# Substitutions in a minibinder against a MarR family regulator

The target was a DNA-binding MarR family transcriptional regulator from Actinomycetota.

Target sequence: MSNPMQPAAVVHADEVAALQDVSLRLTRKLRKRSQTELTMSQISALSTIQRHGPLRVGDLARREQISKSSVTRLVARLEETDYLERRVDPEDGRSFVVVITAHGHDLLAASRQRANEFLAHQVGRLSEDDRHAIFAALPSLERLVTLS

Starting binder sequence: KLSRKELLKEIRKAFDEALEEFKKKAKKKGRDDDDDDDLEDFRKQFEAEFADAGGGDLVALLEDEVNRFQQFFGDFFRDLFEDLQDYLLKLIAQ

Structure prediction before any mutation:
């Protein structure tokens, strides 16, 4: 017989802060080891365009959770590097969308491979207990990042 | 009033001083040298953005850099960075 009522979970603020901090530090470390000339913001924006296809600048800003002025500068710099290009929006001829180029796809693939190689090396240096704990947590982390 | 060149120099100086306070906080909390490297990388990027601004709106640029700092570091340095932001806004407004 299942429990029909469950009390609200207690969430400790220091644990939440630690989770945020460790997650950001890991992200920075992986991005450094991807060995690209692009900033963290530029890589994130390019990855978002790769994942979602052509996007208006405002939609990209919403997805990256940064200001439209910041996204506009990011797009201009990425366009100069040939990793993305602008295309006239087929639904609105007065506006444009940003689209990842073949060079952008290649950059992201190489960057991910270098970051994964570094991570595999670091995980290999952990104890068996630490590796197990980390990988056992992956399904929960996946659920966490997909909550709306 | 400060010229744009003098203002940019003062902005750089203020960030260098704040960086030392950020590093002290990280050391006091037992963090490793990764934070120092990350803060230095952010400083270089910050200076490049302000050098590249031309005659543009420095307040808008500072707001964008605040957003980038939050994305990179979250809440760990928040109080210290808010102090720096307040100082820089006053400096720019002169």
């Amino acid at each position: 017989m299942s429990n029909p009522m469950q009390p609200a979970a207690v969430v400790h603020a220091d644990e939440v802060a630690a989770l945020q901090d460790v997650s950001l530090r890991l992200t920075r470390k992986l991005r450094k080891r991807s060995q690209t000339e692009l900033t963290m913001s530029q890589i994130s924006a390019l990855s978002t365009i790769q994942r979602h296809g052509p996007l208006r600048v405002g939609d990209l800003a919403r997805r990256e959770q940064i200001s439209k002025s910041s996204v506009t500068r990011l797009v201009a710099r990425l366009e100069e590097t040939d990793y993305l290009e602008r295309r006239v929006d087929p639904e609105d001829g007065r506006s444009f969308v940003v689209v990842i180029t073949a060079h952008g796809h290649d950059l992201l693939a190489a960057s991910r491979q270098r970051a994964n190689e570094f991570l595999a090396h670091q995980v290999g240096r952990l104890s068996e207990d630490d590796r197990h704990a980390i990988f056992a947590a992956l399904p929960s982390l996946e659920r966490l990042v997909t909550l709306s | 009033k400060l010229s744009r060149k003098e203002l940019l120099k003062e902005i750089r100086k203020a960030f260098d001083e704040a960086l030392e306070e950020f590093k002290k906080k990280a050391k006091k909390k037992g963090r490793d040298d990764d934070d120092d490297d990350d803060l230095e990388d952010f400083r270089k990027q910050f200076e490049a953005e302000f050098a590249d601004a031309g005659g543009g709106d420095l307040v808008a640029l500072l707001e964008d850099e605040v957003n980038r700092f939050q994305q990179f570091f979250g809440d760990f340095f928040r109080d210290l960075f808010e102090d720096l932001q307040d100082y820089l806004l006053k400096l720019i407004a002169q």

All structures and binding outcomes were computed predictions, not experimental measurements.

## Mutant 1: Asp35 to Gly, Glu65 to Met

When Asp35 to Gly and Glu65 to Met were applied to the starting binder, predicted binding went down. Glycine removed a salt bridge from binder helix 2 to target Arg28, while position 65 in helix 3 had no lasting contact before or after. Binder Asp57 gained a salt bridge to target Arg73, and binder Asp75 lost its backbone hydrogen bond to target Gln20. Neither substitution could be blamed separately. The starting binder remained the template, meaning the best design so far.

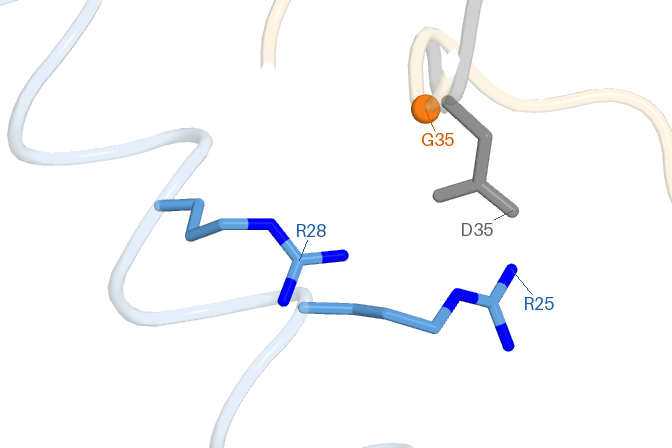
Binder Asp35 to Gly near target Arg25 and Arg28, with the old side chain gray, the new orange and target residues blue. These views use one predicted model apiece and draw its polar contacts as dashes; a bond that most other predictions lack is treated as absent in the text.

## Mutant 2: Asn67 to Gln, Phe73 to Tyr

The model said Asn67 to Gln with Phe73 to Tyr greatly weakened the interface. In helix 3, Phe73 had rested against target Arg28, while Asn67 had no steady partner. The mutant could not be placed reliably, so the role of tyrosine's added hydroxyl stayed unknown. Both substitutions were dropped.

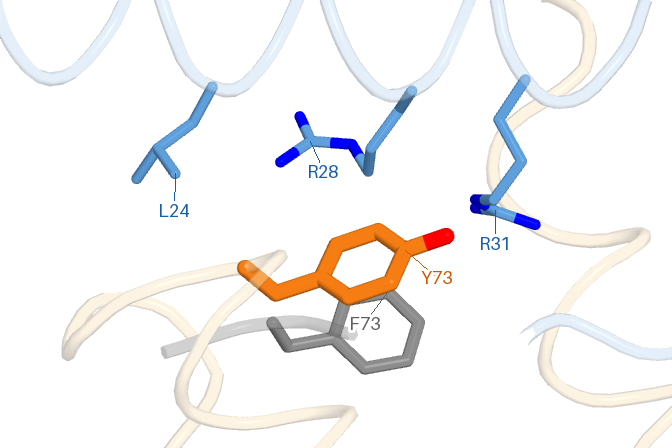
Binder Phe73 to Tyr near target Leu24, Arg28 and Arg31.

## Mutant 3: Asp64 to Asn, Phe72 to Ile

Following Asp64 to Asn and Phe72 to Ile in helix 3, the modelled complex was about equally stable. Position 64 traded hydrogen bonds with target Ser67 and Ser70 for one with the backbone of target Gln65. Ile72 kept the backbone hydrogen bond to target Arg28 but lost the packing against target Met40. The binder shifted, bringing its Gln45 and Glu49 against target Ile66, which may have compensated. The template was unchanged.

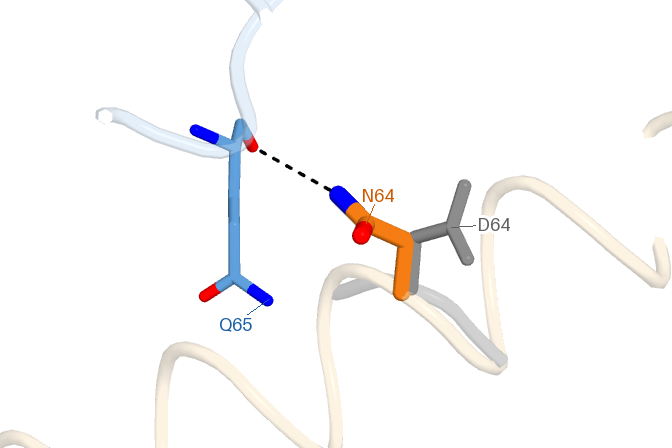
Binder Asp64 to Asn near target Gln65, with the old binder overlaid on the new pose.

## Mutant 4: Asp38 to Gln, Asp64 to His

Relative to the template, Asp38 to Gln with Asp64 to His made the predicted interaction far weaker. Asp38 in helix 2 had formed salt bridges with target Arg28 and Lys32, and Asp64 had hydrogen-bonded to target Ser67 and Ser70. Removing both carboxylates plausibly loosened two patches at once, though no dependable bound structure emerged to show it. Neither substitution was kept.

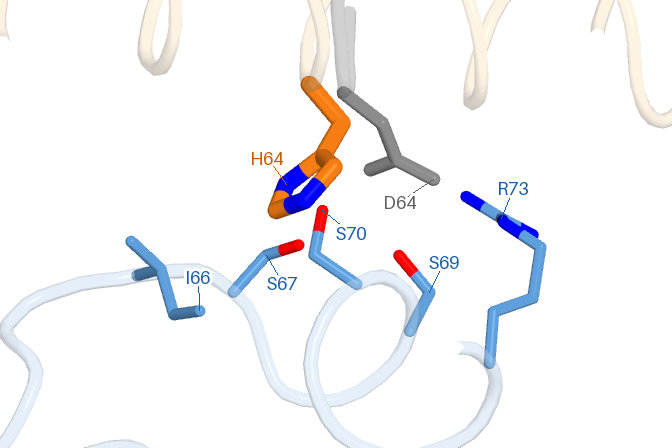
Binder Asp64 to His, overlaid on the earlier pose, near target Ile66, Ser67, Ser69, Ser70 and Arg73.

## Mutant 5: Gln45 to Asp, Ala48 to Lys, Phe72 to Asp

The change was Gln45 to Asp, Ala48 to Lys and Phe72 to Asp; the predicted verdict was stabilizing. In helix 2, Asp45 still lay against target Thr39 and added a hydrogen bond to the backbone of target Met40. Where alanine had made no lasting contact, the longer Lys48 reached target Thr39 and hydrogen-bonded to the backbone of target Glu37.

Asp72 kept its backbone bond to target Arg28, now packed there instead of on target Met40, and formed a salt bridge with target Arg31. Binder Asp32 also paired with target Arg25. Charged groups seemed to suit these arginines and exposed backbone atoms, although no substitution was isolated. All three entered the template.

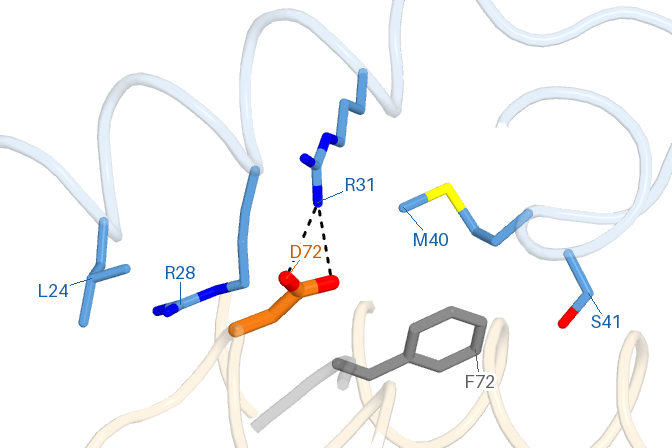
Binder Phe72 to Asp near target Leu24, Arg28, Arg31, Met40 and Ser41.

## Mutant 6: Leu61 to Val

With Leu61 to Val, predicted binding came out weaker than for the template. Both side chains only grazed target Ser70 and Arg73, so contacts did not explain the loss. Beta-branched valine may have suited helix 3 less well. Leucine stayed.

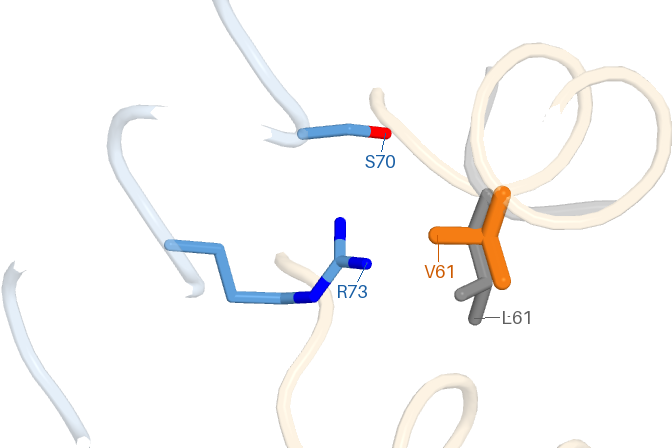
Binder Leu61 to Val near target Ser70 and Arg73.

## Mutant 7: Phe73 to Met

When Phe73 to Met was applied, computed binding went up. Methionine lay against target Arg28 just as phenylalanine had, so no new contact accounted for the gain. Its flexible chain perhaps fitted the arginine better than a rigid ring. Met73 joined the template.

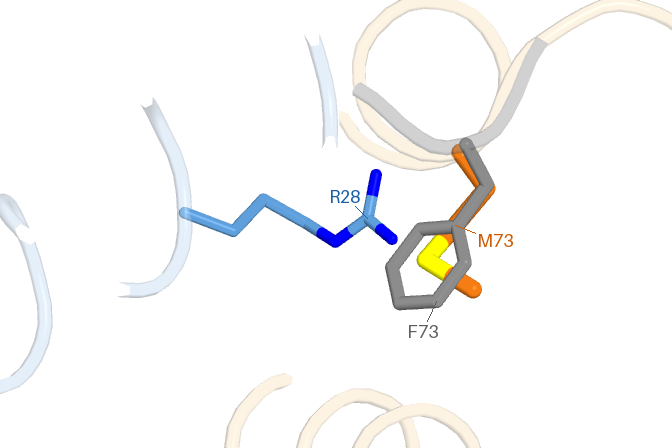
Binder Phe73 to Met beside target Arg28.

## Mutant 8: Ala26 to Ser, Arg68 to Met, Phe81 to Leu

The model said Ala26 to Ser, Arg68 to Met and Phe81 to Leu together weakened the interface. Arg68 in helix 3 had hydrogen-bonded to target Ser41 and Ser44 and formed a salt bridge with target Glu64; Met68 only rested on target Met40. Binder Asp72 lost its backbone bond to target Arg28. Positions 26 and 81, in helices 1 and 4, had no steady target contacts but might have affected the fold. The cause was unresolved, and the mutant was set aside.

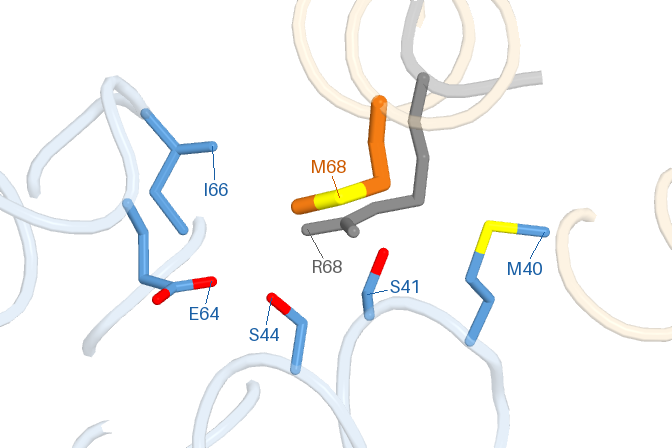
Binder Arg68 to Met near target Met40, Ser41, Ser44, Glu64 and Ile66.

## Mutant 9: Arg31 to Leu

Following Arg31 to Leu in a binder loop, the predicted complex was about as stable as before. The arginine had paired with target Asp21 but also sat near the positive charges of target Arg25 and Arg28. Leucine engaged none of them, so lost attraction and relieved repulsion may have cancelled. The template kept arginine.

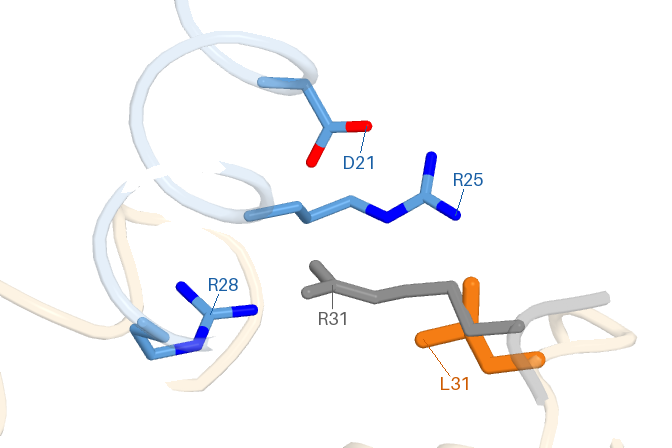
Binder Arg31 to Leu near target Asp21, Arg25 and Arg28.

## Mutant 10: Ala60 to Asp, Ile92 to Val

Relative to the template, Ala60 to Asp with Ile92 to Val made the modelled interaction stronger. Ala60 in helix 3 had merely brushed target Ser67, Ser69 and Ser70. Asp60 settled against Ser67 and hydrogen-bonded to Ser69, which binder Asp57 now also touched. Position 92 had no steady target contact in either form. A carboxylate among serine hydroxyls offered a plausible explanation, but the substitutions were not tested apart. Both were carried forward.

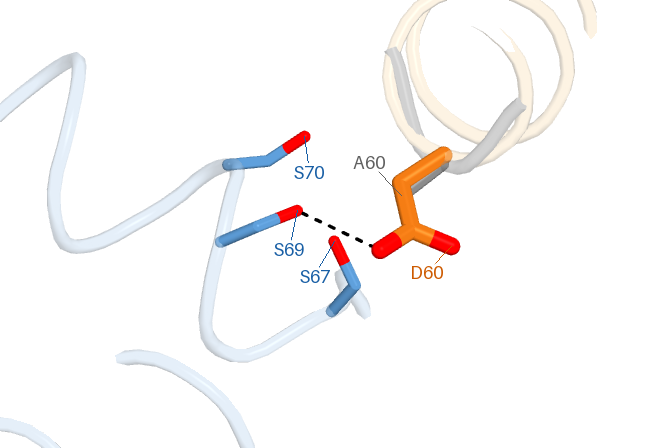
Binder Ala60 to Asp near target Ser67, Ser69 and Ser70.

## Mutant 11: Asp16 to Glu, Lys23 to Glu, Arg68 to Met

The change was Asp16 to Glu, Lys23 to Glu and Arg68 to Met; the predicted verdict was strongly destabilizing. Met68 lay against target Met40 and Ser41 without arginine's polar bonds. Binder Glu49 lost its hydrogen bond to target Gln42, and binder Asp57 left target Ser69. The two helix 1 positions had no lasting target contacts, though indirect effects were possible. The template stood.

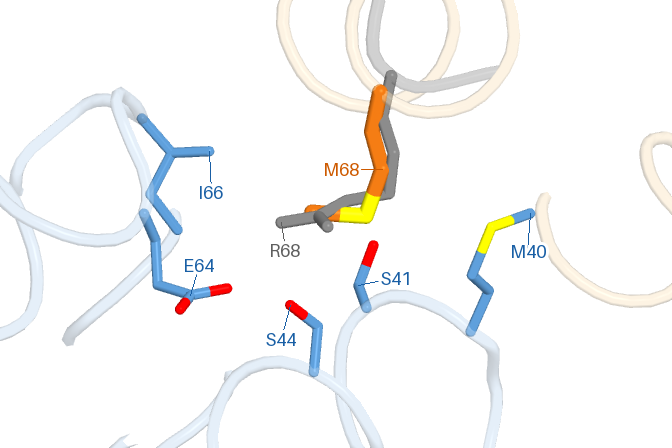
Binder Arg68 to Met among target Met40, Ser41, Ser44, Glu64 and Ile66.

## Mutant 12: Glu49 to Asp, Phe69 to Met

With Glu49 to Asp and Phe69 to Met, predicted binding came out far weaker than for the template. Asp49 in helix 2 kept the salt bridge to target Arg73 but lost the hydrogen bonds to target Thr39 and Gln42, probably through shorter reach. The links from binder Lys48 to target Glu37 and from binder Glu65 to target Arg73 also disappeared. Position 69 had no steady target partner but may have mattered to internal packing. Both substitutions were discarded.

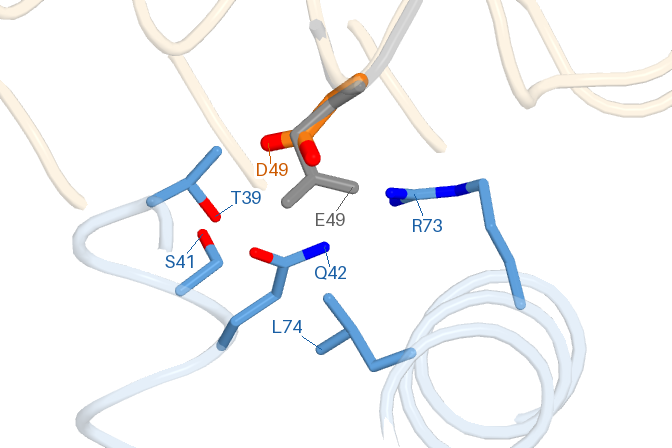
Binder Glu49 to Asp near target Thr39, Ser41, Gln42, Arg73 and Leu74.

## Mutant 13: Asp72 to Ser

When Asp72 to Ser was applied, computed binding stayed roughly flat. Serine lost the salt bridge to target Arg31 but retained the backbone hydrogen bond to target Arg28. Both it and binder Arg68 now leaned on target Met40, possibly making up the difference. Asp72 was retained.

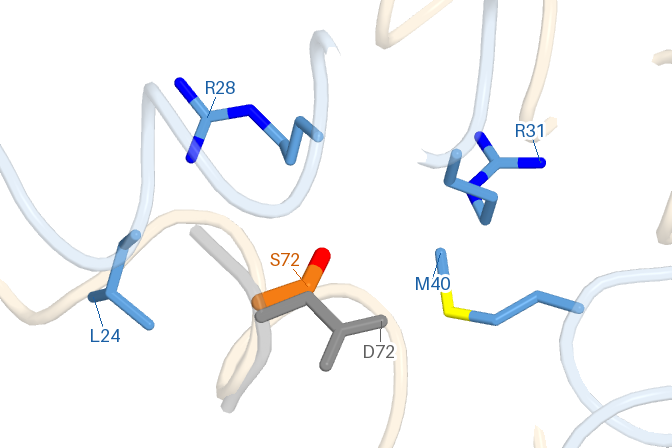
Binder Asp72 to Ser near target Leu24, Arg28, Arg31 and Met40.

## Mutant 14: Arg68 to Met

The model said Arg68 to Met alone left the interface about as strong. The polar bonds to target Ser41, Ser44 and Glu64 gave way to packing against target Met40 and Ser41, and binder Asp72 settled against target Arg28 and Met40. This packing apparently compensated, suggesting that the losses in mutants 8 and 11 involved the accompanying substitutions or the different context. The template kept Arg68.

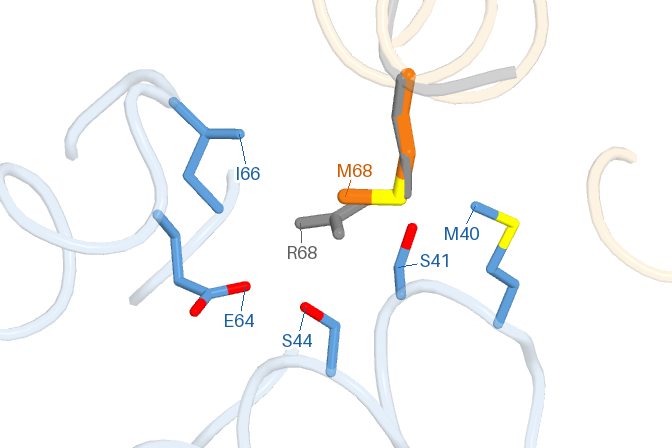
Binder Arg68 to Met beside target Met40, Ser41, Ser44, Glu64 and Ile66.

## Mutant 15: Ala14 to Glu, Arg43 to Ser, Arg68 to Met

Following Ala14 to Glu, Arg43 to Ser and Arg68 to Met, the predicted complex was far less stable. No trustworthy bound arrangement emerged to explain why. Neither Ala14 in helix 1 nor Arg43 in helix 2 had steadily touched the target. Since Met68 alone had been tolerated, the combination may have disturbed the binder's fold. None was adopted.

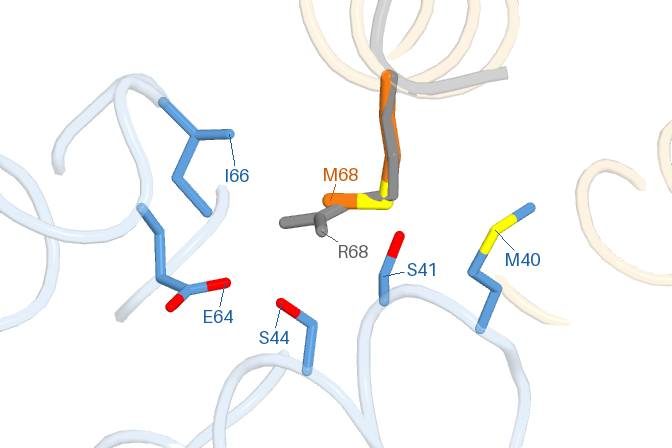
Binder Arg68 to Met with target Met40, Ser41, Ser44, Glu64 and Ile66.

## Mutant 16: Asp35 to Gly

Relative to the template, Asp35 to Gly made the predicted interaction neither clearly stronger nor weaker. Its salt bridge to target Arg28 vanished, but binder Asp38 still paired with that arginine, perhaps making it redundant. This hinted that Glu65 to Met had contributed to the loss in mutant 1, although the template had since changed. Asp35 stayed.

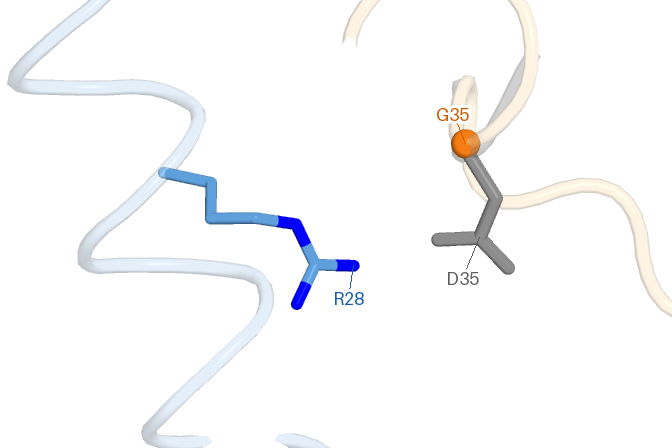
Binder Asp35 to Gly beside target Arg28.

## Mutant 17: Ala53 to Val

The change was Ala53 to Val; the predicted verdict was strongly destabilizing. In the loop between helices 2 and 3, either residue only skimmed target Arg73. Elsewhere, binder Glu49 and Arg68 lost hydrogen bonds to target Gln42 and Ser44 respectively, and binder Asp64 stopped packing against target Ser70, though Arg68 gained contact with target Met40. The bulkier valine may have strained the loop and shifted both helices. Alanine was kept.

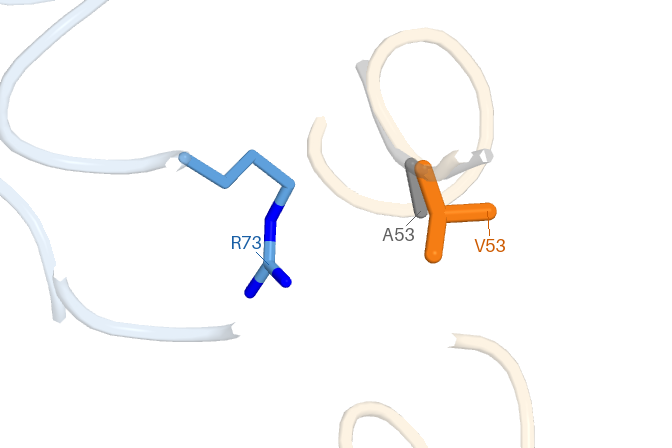
Binder Ala53 to Val beside target Arg73.

## The final design and what the target favored

The best design was mutant 10, predicted to bind far better than the start. It carried Gln45 to Asp, Ala48 to Lys, Ala60 to Asp, Phe72 to Asp, Phe73 to Met and Ile92 to Val.

Final binder sequence: KLSRKELLKEIRKAFDEALEEFKKKAKKKGRDDDDDDDLEDFRKDFEKEFADAGGGDLVDLLEDEVNRFQQDMGDFFRDLFEDLQDYLLKLVAQ

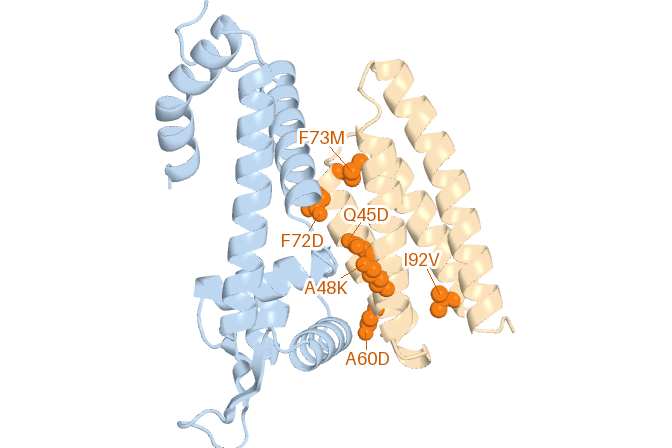
The whole final complex, with the target pale blue, the binder pale orange and side chains differing from the start as orange spheres.

The predictions favored a largely acidic face on binder helices 2 and 3. Binder Asp34, Asp38 and Asp41, with Asp32 in the preceding loop, met the target's basic stretch from Arg25 to Lys32, while binder Glu49, Asp52 and Glu65 paired with target Arg73 or Arg77. Hydrogen-bonding side chains suited the polar patches: binder Asp45, Lys48 and the long Glu49 along target Glu37 to Gln42, and binder Asp60 and Asp64 at target Ser67, Ser69 and Ser70. Flexible methionine at binder position 73, against target Arg28, gave the only gain traced to one substitution.

Taken singly, the salt bridges from binder positions 31, 35, 68 and 72 were dispensable in the models. The predictions disfavored valine at binder positions 53 and 61, despite their marginal contacts. Less conclusively, they argued against shortening binder Glu49, removing binder Asp38 and Asp64 together, or placing tyrosine at position 73, and against assuming that residues without target contacts were free to change.